Fitting a minibinder to the N-terminal domain of GspE

The surface this binder covers is mostly helical, with exposed aromatic and aliphatic side chains in the middle and charged residues, loops and short strands around the edges. It belongs to a GspE N-terminal domain-containing protein from Phycisphaerales, annotated as part of the type II secretion system. Every structure and binding effect described here is inferred by computation, and none has been observed experimentally.

The target sequence: MSLPIGHLLVHMGVLSDQQRVFILQEQEISGRPFGELAEAMFGVSQKAIESAWAEQYASTTKWVDPTLEIIDPAALALISRRQAWQFRVMPMRYDGSELMICTTRHHLVRALNFCTRHVPATCFFVLAEPETLGESLMRHYAIDGMSREMVRELGFGPVSGELAA

The starting binder, 90 residues long: MYYFLMLFIFPHALRRAREDSSSRSAARLLDEARREALRYLRREVRRERRRGSRRGRDSDVYPFLERLLRRLARNPALDAVARQLLRFLR

Structure prediction before any mutation:
Amino acid sequence: MSLPIGHLLVHMGVLSDQQRVFILQEQEISGRPFGELAEAMFGVSQKAIESAWAEQYASTTKWVDPTLEIIDPAALALISRRQAWQFRVMPMRYDGSELMICTTRHHLVRALNFCTRHVPATCFFVLAEPETLGESLMRHYAIDGMSREMVRELGFGPVSGELAA
Amino acid sequence: MYYFLMLFIFPHALRRAREDSSSRSAARLLDEARREALRYLRREVRRERRRGSRRGRDSDVYPFLERLLRRLARNPALDAVARQLLRFLR
């Protein structure tokens, strides 16, 4: 199980441990959410709070290789090719009534925002390395003339880019 | 907008707990809780789209999630999971 958001914000260097304790004490009195109090009491940015929550999600969800996953064409059809490449997301299949969507750790916050606005299904996310997601996007949302080099330039290359040179 | 990320986390955590459960009654309770949380999430997403990104300052999300988790904690097989999830609210 992942760390609570307060501990993550301390680990990120955004809060001191004493500030975390002060927020918890105020939370017990007011009932207000930790992130809201962190912003109000100590000026923690929304971006930092969103990053901490994305880290919690990433640590609690599955990592997959989407090139090895079962892909339902009906799931793929829920978004356009442009949306898949723009937001680095690939709907793969339903698990019960919930749509399983693949993205990368880096793009998770943007993918969550996209899906809340544009995907009509209840969904959850699994994570992939950028390279394997890029391969899956090339296979399932092919764009004519897109080379593997162009895909790497979009951020789907290996983690150690100098090795590819 | 960070409150929406919390709503994604809790239904997912309940899903994982359901997958790990060996008790039929615990699994049923986790499924019911997960569906309830997902219904609440969809309502909050629709409300946020109509009102903008600052909705979290007025949200009832935390009281709802707390009541849900305390109900789950009444089952001994779920007590540890529910307490861990309650720590996420803090």

At the start, the binder's first helix lies across target residues W53, Y57, L112 and T116. Its second helix reaches target E98, T122 and R117, its third touches P33, and its tail sits near the target's N-terminal region. Each step makes one or more replacements in the best design so far and is judged against that design.

Are the binder replacements P11I, H12N and R74E, made together, harmful or helpful?

Result: Helpful, the prediction says. In the first helix, binder H12 packs against target T60 and T61, hydrogen bonding to T61 and to the backbone of T60. N12 keeps the backbone bond, adds one to the T60 side chain and rests against target Y57, leaving T61. Neither position 11 nor position 74, in the third helix, holds a steady target contact before or after. Removing a proline may steady the first helix, but no single replacement can be credited. All three are carried forward.

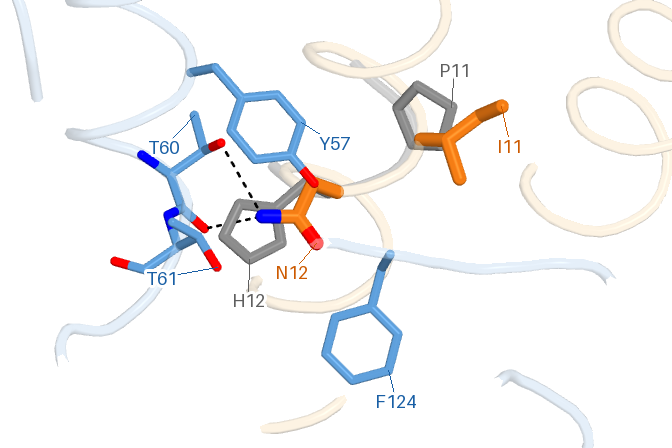
Binder H12N and P11I near target Y57, T60, T61 and F124, with old side chains in gray, new ones in orange and target residues in blue. These views use one predicted model apiece and draw its polar contacts as dashes; the text counts only contacts that most of the models share.

Should a binder carrying R90V bind the target worse than the best design so far?

Result: Yes, it is predicted to bind worse. R90, the binder's last residue, uses its backbone to hydrogen bond with target Q27 and the backbone of target F34. With valine there, the model cannot place the binder with confidence, so there are no reliable new contacts to explain the loss. R90 stays.

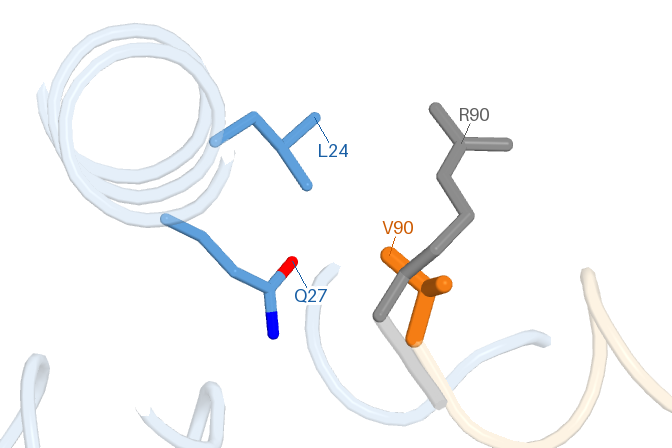
Binder R90V, with target L24 and Q27.

Is binding preserved, improved or reduced following R90K?

Result: Preserved, as modelled. The lysine only grazes target L24, Q27 and F34, without the earlier backbone bonds, while binder Y2 picks up target E36 and binder Y62 picks up target G31. Lysine keeps the positive charge, and those terminal bonds appear dispensable. With no clear gain, the replacement is not adopted.

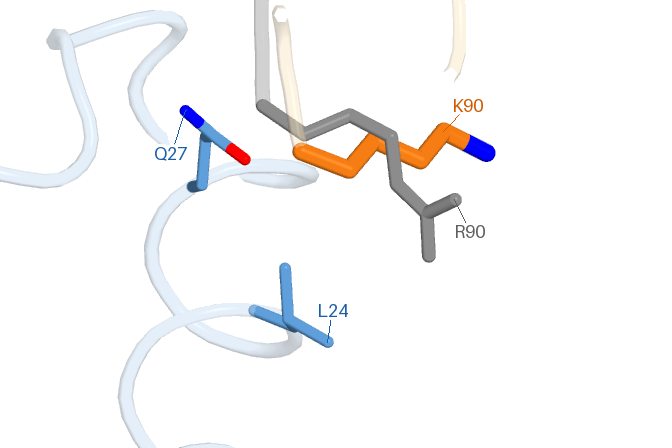
Binder R90K beside target L24 and Q27.

Which direction does binding move with F8N?

Result: Upward, by prediction. Binder F8, in the first helix, packs against target Y57, L112 and T116, whereas N8 keeps only L112. Elsewhere, binder Y2 gains target G35 and E36, and binder F4 gains target R117. Giving up an aromatic contact usually sounds costly, but a smaller residue may let the helix settle better, and an amide suits the neighborhood of a threonine hydroxyl. F8N is carried forward.

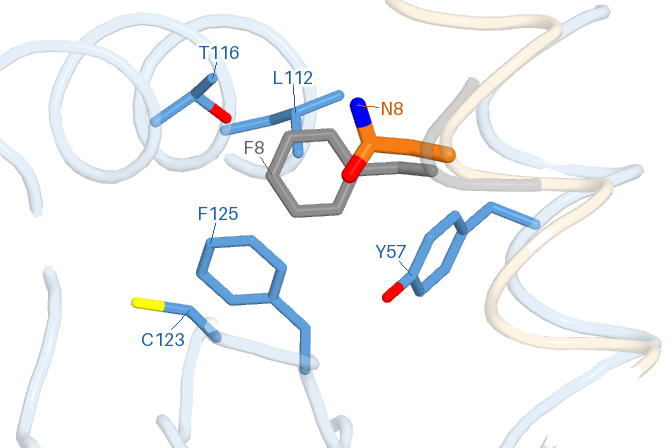
Binder F8N among target Y57, L112, T116, C123 and F125.

Consider R57V, F88S and R90V together in the binder. Do they raise, lower or preserve binding?

Result: They lower predicted binding. Binder position 57, in a loop, has no steady target contact either way. In the fourth helix, F88 packs against target Q56 and T60, while S88 offers only a backbone hydrogen bond to Q56. V90 pairs its backbone with target I5 and G6 and leans on L24, where R90 makes only glancing contacts in this model. Binder N8 also gains a hydrogen bond to target T116, and binder L5 trades target V109 for E50. Losing the ring may matter, but R90V also fares worse alone, so the cause is unresolved. The set is dropped.

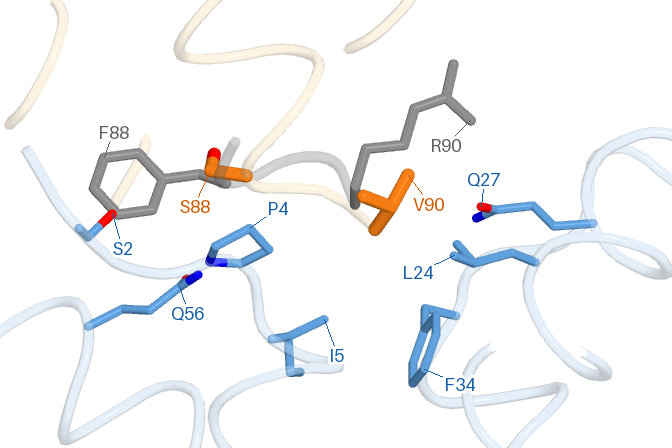
Binder R90V and F88S, with target S2, P4, I5, L24, Q27, F34 and Q56.

Is M6G harmful or helpful?

Result: Harmful, according to the model. Binder M6 lies against the indole of target W53, and glycine makes no steady contact. The flexible, nonpolar methionine is a natural partner for that ring, and glycine also tends to destabilize helices, so both packing and the first helix itself could suffer. M6 stays.

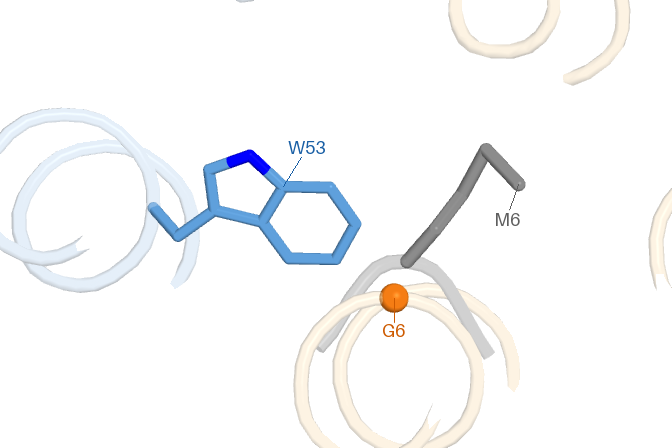
Binder M6G next to target W53.

Should a binder with F4W, R87A and F88A bind worse than the best design so far?

Result: Yes, weaker binding is expected. In the first helix, W4 keeps the contact F4 has with target R117 and adds T116. In the fourth, R87 packs against target P4 and F88 against Q56 and T60, while the alanines merely brush the surface. Binder Y2 also loses its hydrogen bond to target E39 and its packing with I49. The thinner contacts could outweigh the larger ring, though the three effects cannot be separated. None is kept.

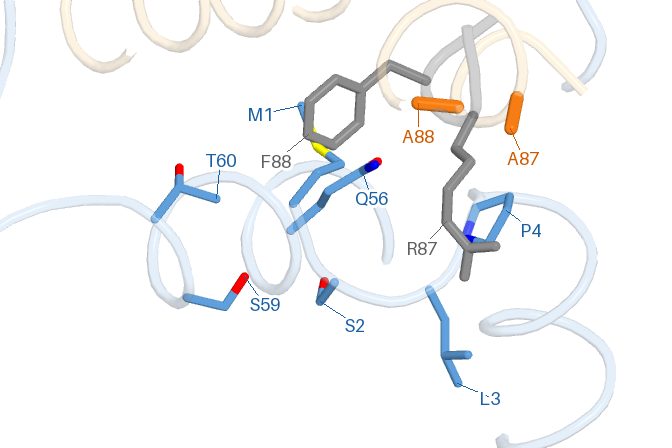
Binder F88A and R87A, with target M1, S2, L3, P4, Q56, S59 and T60.

Is binding preserved, improved or reduced following R34N?

Result: Reduced, in the computed comparison. From the second helix, binder R34 forms a salt bridge with target E98. Asparagine is shorter and neutral and hardly reaches it. New contacts along the first helix, including a hydrogen bond from binder Y3 to target E36, apparently do not make up for the lost charge pair. R34 stays.

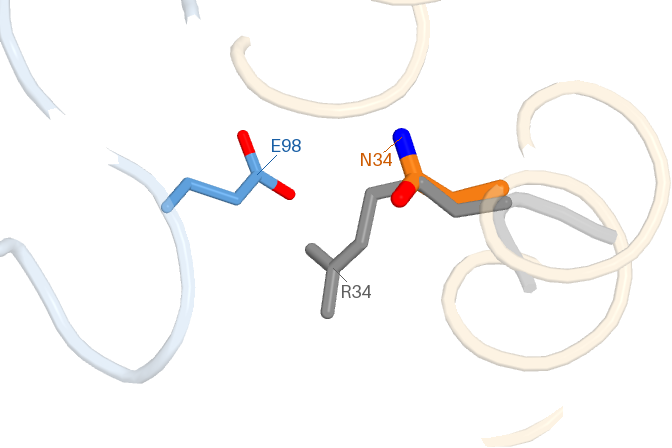
Binder R34N and target E98.

Which direction does binding move with R90Y?

Result: Downward, as predicted here. The terminal arginine skims several target residues, including I5, L24, Q27 and F34, and tyrosine likewise only skims P4, L24 and Q27. Binder F4 and N8 both gain contact with target T116. The ring finds no firm seat, but these contacts do not really explain the decline. The replacement is dropped.

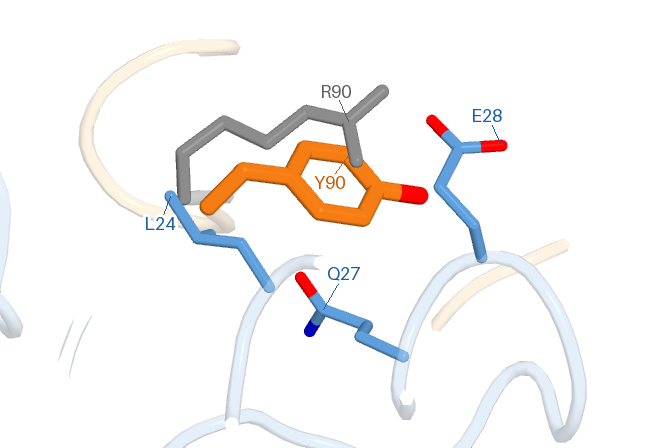
Binder R90Y near target L24, Q27 and E28.

Consider I9F. Does it raise, lower or preserve binding?

Result: It raises predicted binding by a large margin. Binder I9, in the first helix, packs against target W53, Q56 and Y57, and F9 has the same partners. A broad, flat ring probably fills the space by these aromatic side chains better than branched isoleucine does. The neighbors adjust too: binder Y2 leaves target G35, E36 and E39, Y2 and L5 gain target E50, and F4 gains T116. I9F is carried forward.

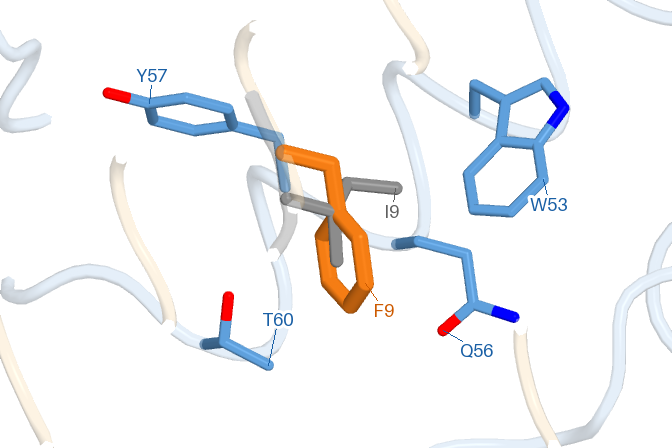
Binder I9F with target W53, Q56, Y57 and T60.

Is R90P harmful or helpful?

Result: Neither, the model suggests. The backbone hydrogen bond between binder R90 and target F34 gives way to proline packing against target I5 and F34. Binder Y2 gains a backbone bond to target Q46 and F88 gains target L3, while F9 loses Y57. These exchanges seem to balance, and they show that a positive charge is not essential at the terminus in this model. R90 is retained.

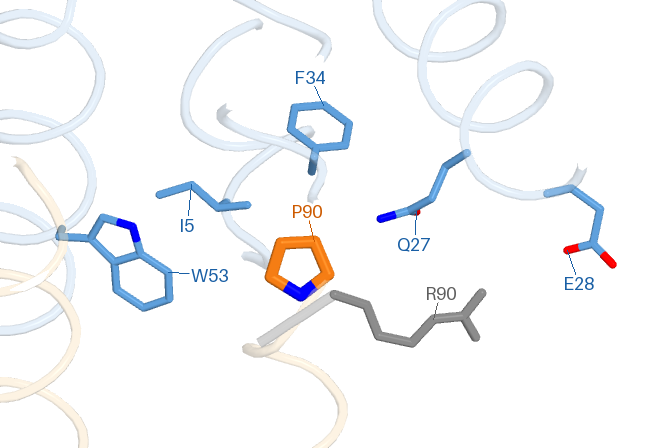
Binder R90P, with target I5, Q27, E28, F34 and W53.

Should the V45S binder bind worse than the best design so far?

Result: Yes, the prediction is worse. Binder V45, in the second helix, sits lightly against target T116 and R117. Serine keeps only a faint touch on R117, and binder F4 loses T116. The valine may supply nonpolar support that holds F4 in place, which would make it more useful than its own contacts imply. V45 stays.

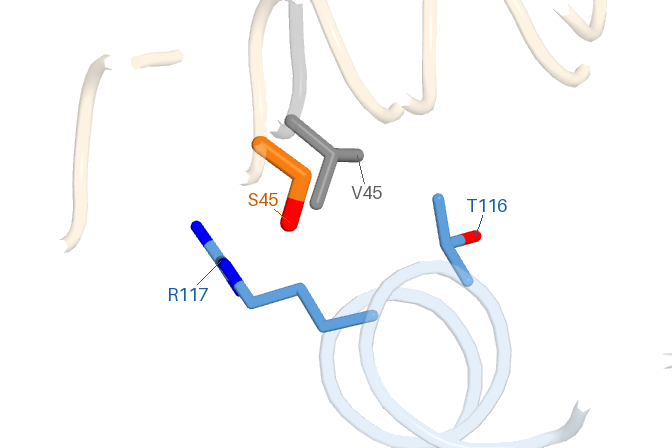
Binder V45S beside target T116 and R117.

Is binding preserved, improved or reduced following L5Y?

Result: Reduced, computationally. Binder L5, in the first helix, nestles against target E50, A54 and L112. Tyrosine loses A54 but reaches W53 and V109, with a hydrogen bond to E50 and a backbone bond to W53. Meanwhile binder M6 loses target W53, F4 loses R117, and Y2 shifts from E50 toward G35, E36 and E39. The bulkier residue seems to win contacts by displacing its neighbors. L5 stays.

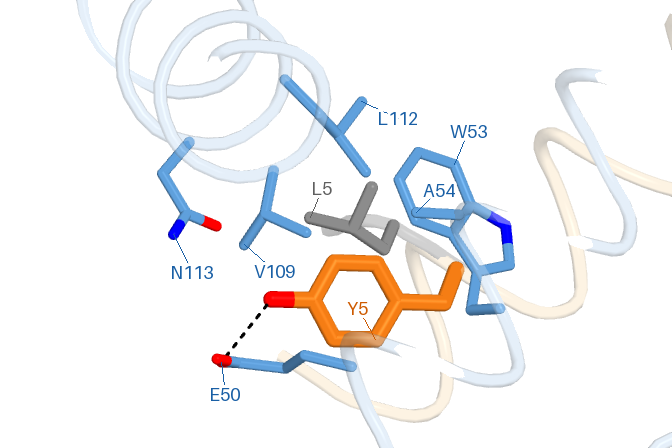
Binder L5Y among target E50, W53, A54, V109, L112 and N113.

Which direction does binding move with Y62V?

Result: Downward, in the model. From the third helix, binder Y62 packs against target P33 and E36, while valine touches G31 and P33. Binder L5 loses target A54 and F9 loses Y57, although Y2 and N12 gain contacts. Aromatic rings pack well on proline, and this one may also help set the binder's angle across the central patch. Y62 stays.

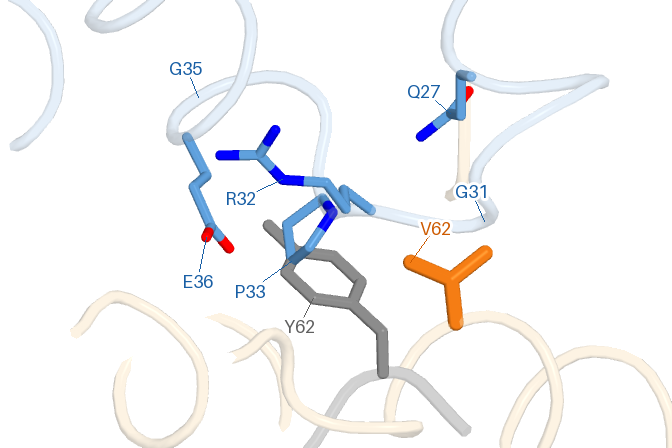
Binder Y62V near target Q27, G31, R32, P33, G35 and E36.

Consider F4E. Does it raise, lower or preserve binding?

Result: It lowers modelled binding. Binder F4 packs against target T116 and R117. Glutamate looks complementary, hydrogen bonding to T116 and forming a salt bridge with R117, but binder L5 loses target A54, N8 loses Y57, and Y2 again moves off E50. The polar bonds may not repay the cost of stripping water from a carboxylate and giving up the ring's packing. F4 stays.

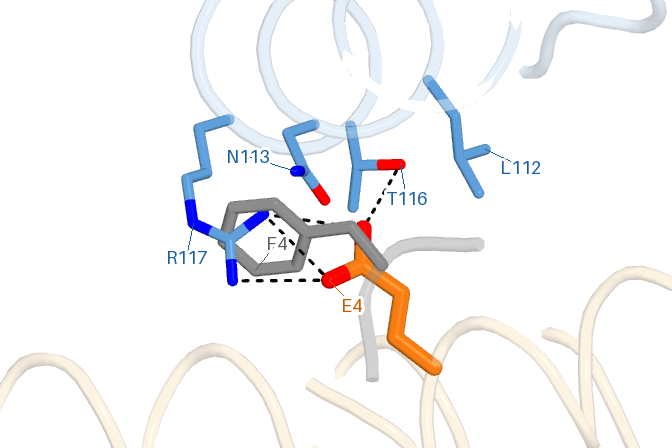
Binder F4E with target L112, N113, T116 and R117.

The best design overall comes from the I9F step and carries F8N, I9F, P11I, H12N and R74E. It is predicted to bind far better than the starting design, with a confidently modelled interface.

Its sequence: MYYFLMLNFFINALRRAREDSSSRSAARLLDEARREALRYLRREVRRERRRGSRRGRDSDVYPFLERLLRRLAENPALDAVARQLLRFLR

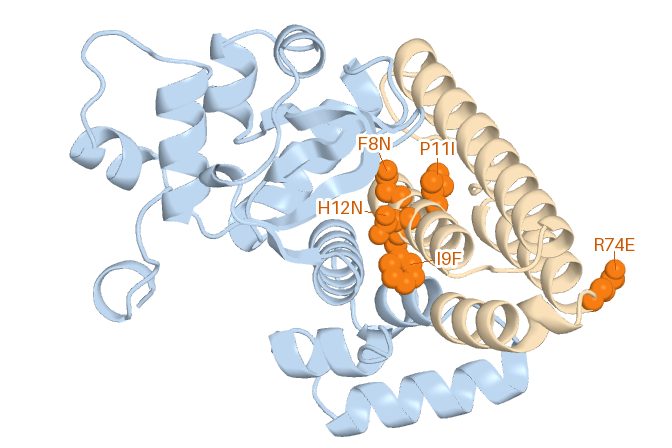
The final complex, with the target in pale blue, the binder in pale orange and side chains that differ from the start as orange spheres.

For this target, the predictions favor a first helix fitted closely to the patch around W53, Y57 and L112. On the binder, that means phenylalanine at 9 against target W53, Q56 and Y57, methionine at 6 on W53, a compact leucine at 5 by A54 and L112, and phenylalanine at 4 against T116 and R117. Position 8 does better with asparagine, which hydrogen bonds to target T116 in the final model, than with phenylalanine. Asparagine at 12 belongs to a favorable set but is never tested alone.

Around that center, the predictions favor binder R34 paired with target E98, a nonpolar V45 near T116 and R117, and the ring of Y62 on target P33. Binder F88, against target Q56, looks worth keeping, though it is only changed alongside other residues. Position 90 tolerates lysine or proline without gain and fares worse with valine or tyrosine. The models argue against shrinking the supporting side chains, crowding position 5, or trading the ring at 4 for a charge, even when the replacement brings new hydrogen bonds.